# Changing an Antibody Fv Against a Response Regulator

The target is a response regulator from Rhodobacterales, possibly a single domain of it.

Target sequence: MIPAIVVDDVAADRYIARRRLAKSQAFAPVEESPDGASFLERFFTDGGLTATLSGAQSPCLVLMDINMPGMNGFETLEEMQRRIHALPGKGSEVLVMMYTSSDNPLDKSRAADFPIVRHYIVKPLSDASVAQIIEECRSARLH

Starting Fv, with each chain numbered sequentially: VH: EVKLVESGPELKKPGETVKISCKASGFTYTDYIMNWVKQAPGKGLKWMGWIKSKTFETTYADDFKGRFAFSLETSASTAYLQINNLKNEDTATYFCARRNLGIYNKYYWGQGTTLTVSS VL: DIVMTQAPATLSVTPGDRVSLSCRASQSIFALLYWYQQKSHESPRLLLKYADVLVSGIPSRFSGSGSGSDFTLTINSVEPEDVGMYYCQNTYDVPLTFGGGTKLEIK

Modelled complex:
Amino acid sequence: MIPAIVVDDVAADRYIARRRLAKSQAFAPVEESPDGASFLERFFTDGGLTATLSGAQSPCLVLMDINMPGMNGFETLEEMQRRIHALPGKGSEVLVMMYTSSDNPLDKSRAADFPIVRHYIVKPLSDASVAQIIEECRSARLH
Amino acid sequence: EVKLVESGPELKKPGETVKISCKASGFTYTDYIMNWVKQAPGKGLKWMGWIKSKTFETTYADDFKGRFAFSLETSASTAYLQINNLKNEDTATYFCARRNLGIYNKYYWGQGTTLTVSS
Amino acid sequence: DIVMTQAPATLSVTPGDRVSLSCRASQSIFALLYWYQQKSHESPRLLLKYADVLVSGIPSRFSGSGSGSDFTLTINSVEPEDVGMYYCQNTYDVPLTFGGGTKLEIK
Repeated sequence: MIPAIVVDDVAADRYIARRRLAKSQAFAPVEESPDGASFLERFFTDGGLTATLSGAQSPCLVLMDINMPGMNGFETLEEMQRRIHALPGKGSEVLVMMYTSSDNPLDKSRAADFPIVRHYIVKPLSDASVAQIIEECRSARLH
Repeated sequence: EVKLVESGPELKKPGETVKISCKASGFTYTDYIMNWVKQAPGKGLKWMGWIKSKTFETTYADDFKGRFAFSLETSASTAYLQINNLKNEDTATYFCARRNLGIYNKYYWGQGTTLTVSS
Repeated sequence: DIVMTQAPATLSVTPGDRVSLSCRASQSIFALLYWYQQKSHESPRLLLKYADVLVSGIPSRFSGSGSGSDFTLTINSVEPEDVGMYYCQNTYDVPLTFGGGTKLEIK
């Protein structure tokens, strides 16, 4: 079972994403965070993922929205990368997919500059996009 | 151009060893999974297993645990399939199939290597 | 292991026919299914990913449907060049098993 979290300020979007991931039966119960700061405080602390999201055989899927109040998705990614660099080897514990309503080319280009970002997905999830996520997570298994 | 080129046909006797190569050219991306697939004469496709380019971790289907070994030589962009203690039932065409990860998620197949094992 | 069952084993058709090839998984694989065409003495050619996503360069007469355990490859109007074997593959979990294949031939 792949550990997963949706980081998004819109509850309806988190619910839809959680349901579409669950349809595949490939994910552990999907965690949610309403913004980047809460995600970093509760789930991605000083050295990486907390035990809640740590997978023995799979990296944790992080679906990351861009447009959130306070700390936006890109600012969250910047801070994640800072923390990962402080503890070498921890970057393999996460697989980030941008999951956003933005189809703006500048946002896509910006996301591609983050090494931990594997894909850019414009909402909503399709069965094909979920299948691709599963394939990527299983190909990147930790053991 | 991007392609996978496998080594040429092999004629072997039971008990011998063969090492089939799969050379990649034209690829600039290095995060991929190399699959190996067996097709006995007149039969369907059978997944043998895979090796990951980043970690060198291998997975073998049950029928291919033991005598079969996957490896990578990254400096030569080449994947290898070694089969020890060859048996007549190893007579088949062996394909390498490369799945690139991430945004370069295309899937490429080699042309196949025909192996004949007979006394 | 996930068992993939294809039907029919052989399908004889006339050019222009609409044909459907069945693939059934022994458990749900969601949409993690690939379809391949293999012509005589050639490598498999990937037609569809994720059950219904057409690969770039594959003719639009090919389409896929299904999710869960029952999947269909449809060729809307068969061409003589479509003769060959068709395989489905589970990509949900290892071993990444293939179906037994369906042979498509022209009458």

All structures and binding effects described here come from calculation, not experiment.

## 1. Light F30E

In the starting design, our current lead, light Phe30 of CDR-L1 rests against target Lys23, Ser24, Asp127, Val130 and Ala131. Changing it to glutamate is predicted to weaken binding severely, and no reliable pose emerges. The likely cost is twofold: a ring that covers nonpolar surface is gone, and a negative charge arrives near target Asp127.

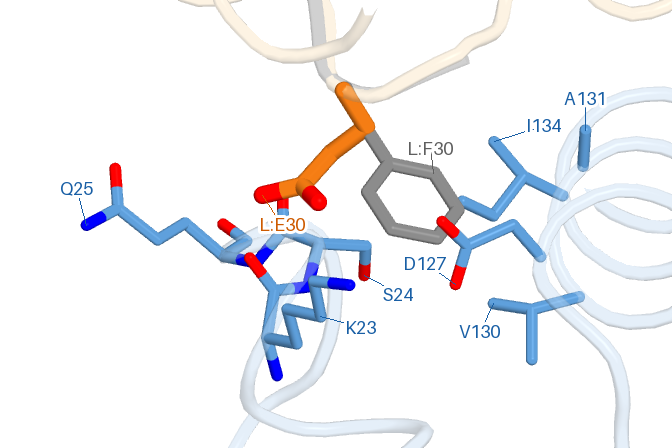
Light F30E laid onto the earlier pose near target Lys23, Asp127 and Val130, with the old side chain gray, the new one orange and target residues blue. Throughout, dashed lines are the polar contacts of just the one model drawn; the discussion ignores those that don't recur across predictions.

## 2. Light Y92N

Light Tyr92 of CDR-L3 hydrogen-bonds through its backbone to target Arg138. The asparagine variant is a far poorer predicted binder, with no dependable placement. Since asparagine could make the same backbone bond, the contacts do not explain the result; perhaps the ring supports the loop.

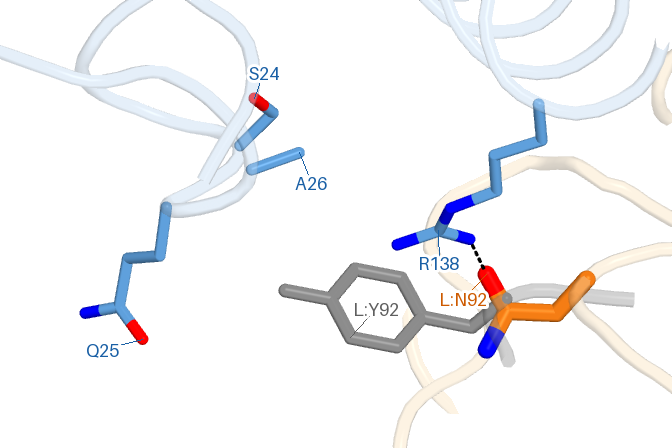
Light Y92N near target Ser24 and Arg138.

## 3. Light Y50Q

Light Tyr50 of CDR-L2 lies along target Ala128, Ala131, Gln132 and Glu135, and hydrogen-bonds to that glutamate. With glutamine here, the modelled interface deteriorates so sharply that the pose is uncertain. Glutamine can donate a hydrogen bond, but probably cannot replace a broad ring lying against a helix.

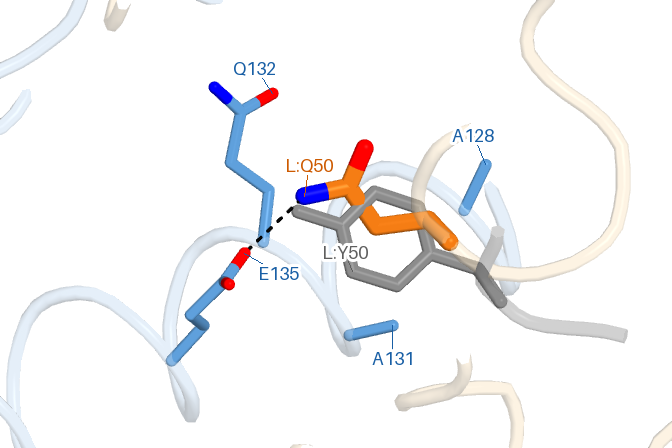
Light Y50Q near target Ala128, Ala131, Gln132 and Glu135.

## 4. Heavy L101H and light L32H

Heavy Leu101 of CDR-H3 touches target Ser139, while light Leu32 meets target Ala131 and Ile134. Changing both to histidine is strongly disfavored by the calculation, which finds no convincing complex. Rigid, polar rings may fit these sites badly, though we cannot divide the blame.

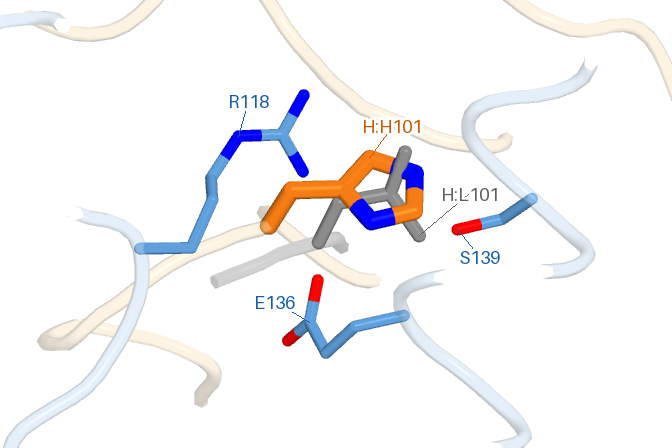
Heavy L101H near target Arg118, Glu136 and Ser139.

## 5. Heavy L101Y

This variant changes only heavy Leu101, the neighbor of target Ser139. Tyrosine brings a large predicted loss and no trustworthy pose. Together with the histidine variant, this suggests little room for a ring here.

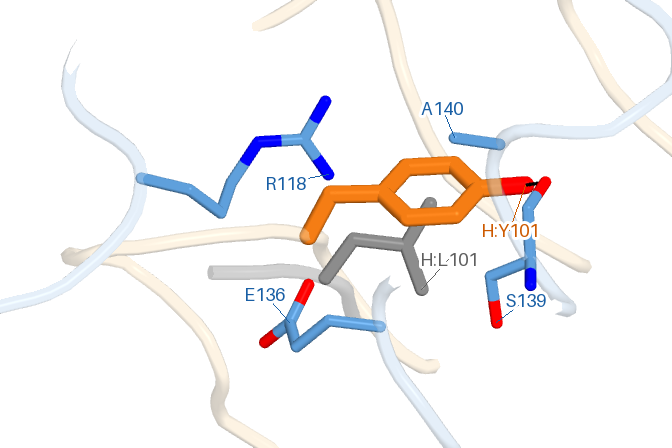
Heavy L101Y near target Glu136 and Ser139.

## 6. Heavy K52L and light Y50L

Heavy Lys52 of CDR-H2 touches target Ser139 and hydrogen-bonds to its backbone; light Tyr50 covers the helix from target Ala128 to Glu135. The double leucine variant is a much poorer predicted binder and cannot be placed with confidence. Leucine's side chain can make neither hydrogen bond, and losing the tyrosine may be enough, as variant 3 suggests.

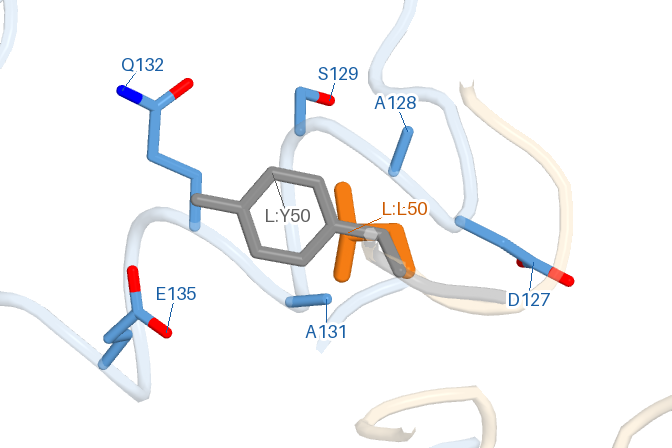
Light Y50L laid onto the earlier pose near target Ala131, Gln132 and Glu135.

## 7. Heavy N105D

Heavy Asn105 of CDR-H3 only grazes target His119, Gln132 and Glu136. Aspartate is predicted to weaken binding greatly, leaving the pose unresolved. The shape hardly changes, so the likely trouble is a negative charge, with no amide donor, beside target Glu136.

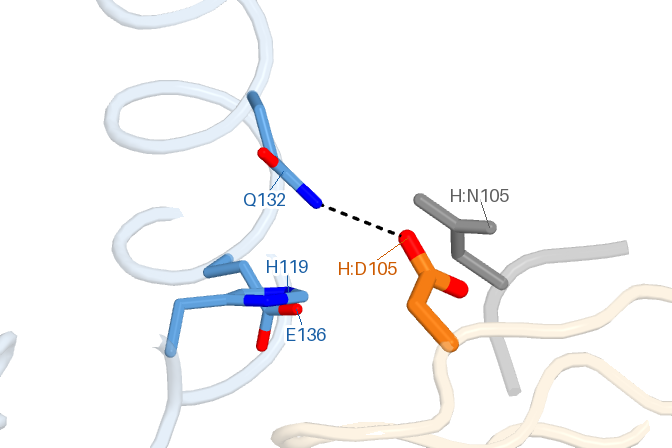
Heavy N105D near target His119, Gln132 and Glu136.

## 8. Heavy N105T and light L32Y

Here threonine replaces the lightly engaged heavy Asn105, and tyrosine replaces light Leu32, which sits against target Ala131 and Ile134. The modelled interface deteriorates badly, with no credible pose. Tyrosine may crowd the helix, or threonine may fail to stand in for the amide; the pair cannot tell us which.

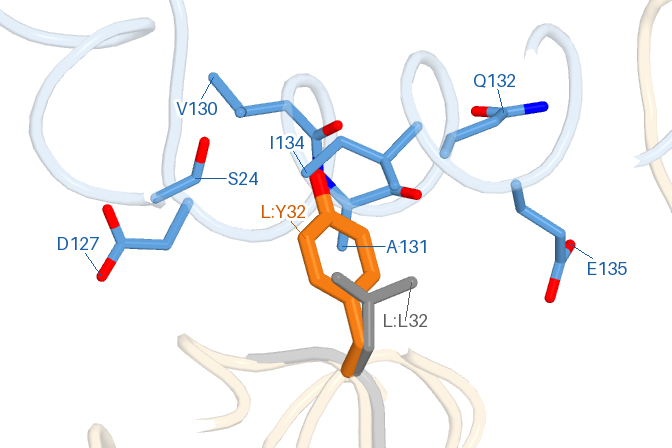
Light L32Y laid onto the earlier pose near target Ala131, Ile134 and Glu135.

## 9. Heavy F56G

Heavy Phe56 of CDR-H2 has no persistent contact with the target. Changing it to glycine is predicted to strengthen binding, and this variant becomes the current lead. Gly56 makes no steady contact either, although light Leu32 now also meets target Glu135. The effect is presumably indirect, perhaps because glycine lets the loop turn more easily.

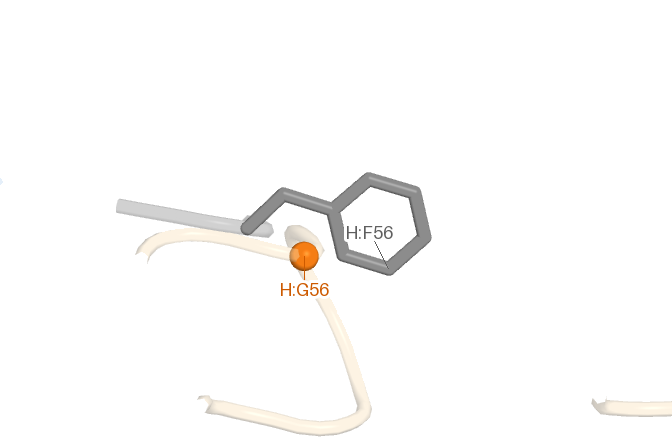
Heavy F56G, with no target residue close enough to draw.

## 10. Heavy E57R and heavy I103F

Heavy Glu57 leans on target His143. Heavy Ile103 touches target Ala112 and His119 and shares a backbone-to-backbone hydrogen bond with target Arg118. The calculation favors the pair of changes, and both enter the current lead.

Heavy Phe103 keeps that bond and spreads across target Ala111, Ala112, Val117, Arg118, His119 and Tyr120. Heavy Arg57 merely brushes target Leu142 and His143, and heavy Lys52 loses a hydrogen bond to the backbone of target Arg141. Broader packing by the ring is a plausible explanation, but neither change is tested alone.

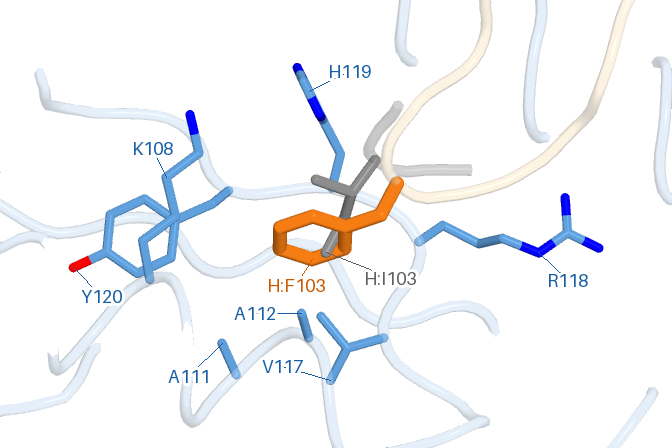
Heavy I103F near target Ala112, Val117, Arg118, His119 and Tyr120.

## 11. Heavy R57K and light V94I

Heavy Arg57 skims target Leu142 and His143, and light Val94 has no lasting target contact. These conservative changes leave predicted binding about the same, so the current lead stays. Heavy Lys57 just reaches target Leu142 and light Ile94 remains unengaged, as we might expect at the periphery.

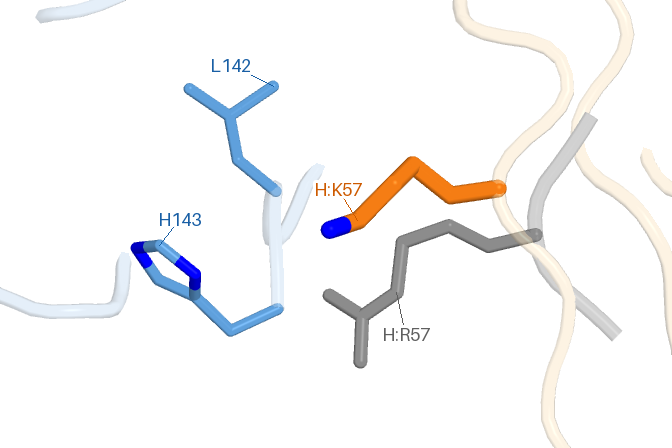
Heavy R57K near target Leu142 and His143.

## 12. Heavy G102F

Heavy Gly102 makes only glancing contact with target Arg118 and Glu136 in the current lead. Phenylalanine produces a large predicted loss, with no settled pose. There may be no space for a side chain, or the loop may need backbone angles that suit glycine.

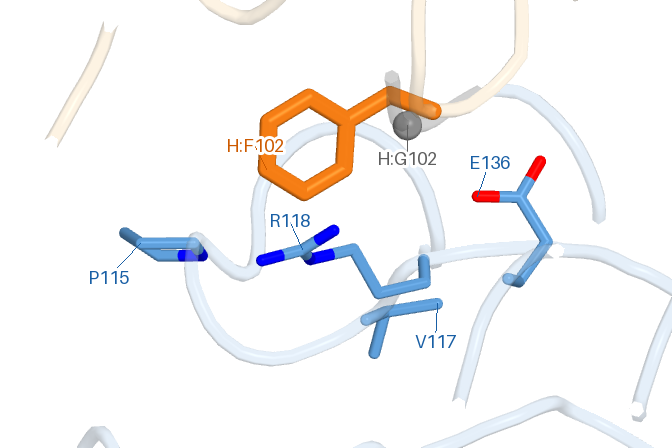
Heavy G102F near target Val117, Arg118 and Glu136.

## 13. Heavy T55R

Heavy Thr55 of CDR-H2 has no stable contact with the target. With arginine, the modelled interface is essentially unchanged, and the change is not kept. The longer side chain grazes target Leu142 but forms no salt bridge, which probably leaves it little to contribute.

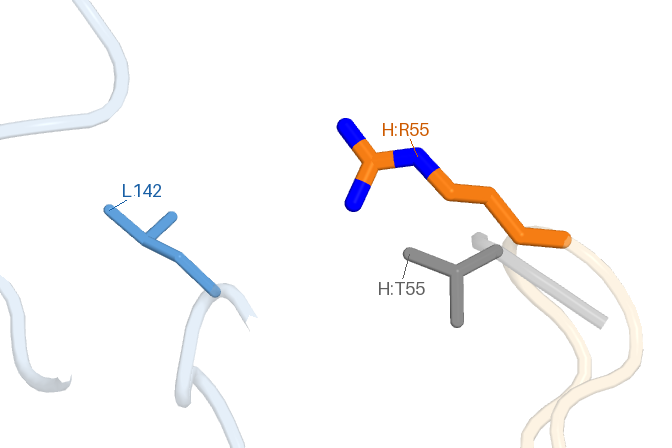
Heavy T55R near target Leu142.

## 14. Light F30W and light Y34H

Light Phe30 covers the target patch running from Lys23 and Ser24 to Asp127, Val130 and Ala131, while light Tyr34 hydrogen-bonds to target Glu135. This variant is a poorer predicted binder and is set aside.

Light His34 preserves the bond, but light Trp30 no longer reaches target Lys23. Packing is also lost between heavy Leu101 and target Ser139, and between light Ala31 and target Asp127. Heavy Tyr107 gains a hydrogen bond to target Glu135, and light Asp93 a salt bridge to target Arg141. These apparently do not compensate, though either change could be responsible.

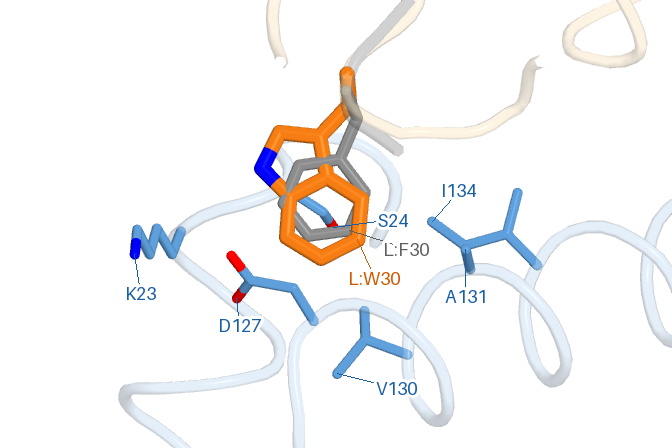
Light F30W near target Lys23, Ser24, Asp127 and Val130.

## 15. Heavy K52E and heavy L101G

Heavy Lys52 now only brushes target Arg138, Ser139 and Arg141, while heavy Leu101 still rests on target Ser139. The modelled interface improves greatly, and both changes join the current lead.

Heavy Glu52 forms a salt bridge with target Arg141, and heavy Gly101 just grazes target Glu136. Heavy Tyr29 gains packing against target Arg118, as do heavy Ile33 and Trp50 against target Arg138. Meanwhile, heavy Asn105 loses a hydrogen bond to target Glu136, and light Phe30 leaves target Ala131. Charge reversal plausibly turns repulsion into attraction, and glycine may let the heavy chain settle closer, but their contributions cannot be separated.

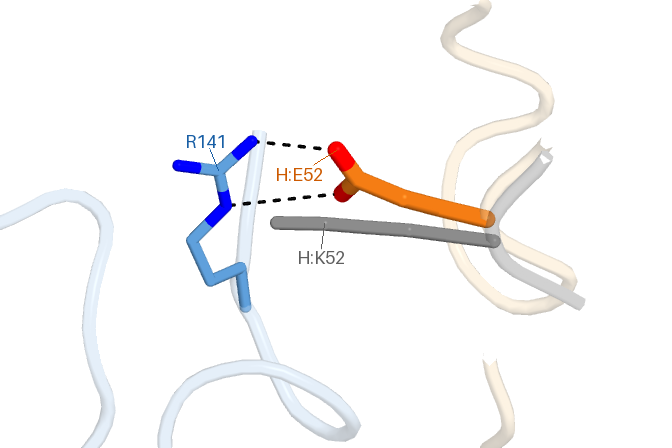
Heavy K52E beside target Arg141, with the old binder laid onto the new pose.

## 16. Heavy G102V

The backbone of heavy Gly102 now hydrogen-bonds to target Gln132 and Glu136. Valine is strongly disfavored by the calculation, and no reliable pose remains. As with phenylalanine, an added side chain probably obstructs this close approach or distorts the loop.

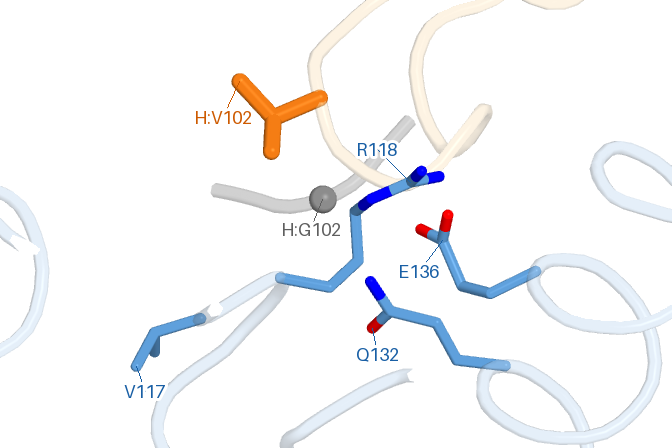
Heavy G102V laid onto the earlier pose near target Gln132 and Glu136.

## The resulting design

Variant 15 is the best overall: a far better predicted binder than the start, with a confidently modelled interface. It carries heavy K52E, F56G, E57R, L101G and I103F, with the light chain unchanged.

Final sequence: VH: EVKLVESGPELKKPGETVKISCKASGFTYTDYIMNWVKQAPGKGLKWMGWIESKTGRTTYADDFKGRFAFSLETSASTAYLQINNLKNEDTATYFCARRNGGFYNKYYWGQGTTLTVSS VL: DIVMTQAPATLSVTPGDRVSLSCRASQSIFALLYWYQQKSHESPRLLLKYADVLVSGIPSRFSGSGSGSDFTLTINSVEPEDVGMYYCQNTYDVPLTFGGGTKLEIK

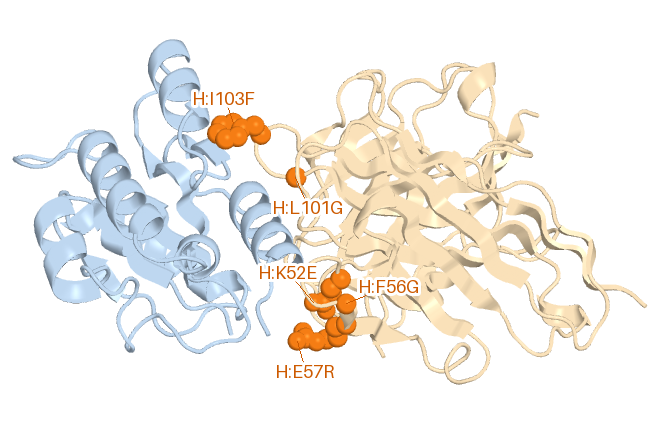
The final complex, with the target pale blue, the binder pale orange and side chains that differ from the start as orange spheres.

## What the predictions favor

On the light chain, the predictions favor keeping Phe30 over the target patch around Val130, Leu32 against target Ala131 and Ile134, and Tyr50 along the same helix. Light Tyr92 is also worth keeping, near target Ser24 and Arg138. Target Glu135 is a polar hub, served by light Tyr34 and Tyr50 and by a salt bridge from heavy Arg99.

On the heavy chain, they favor an acid at 52 facing target Arg141 together with glycine at 101, glycine at 56 and 102, and an aromatic ring at 103 over target Val117 to Tyr120, a change tested only alongside E57R. Heavy 55 and 57 appear more tolerant, although Arg57 ends up near the like charge of target Arg141.

The calculations argue against acids at light 30 or heavy 105, a ring at heavy 101, added bulk at heavy 102, and loss of the ring at light 50 or 92.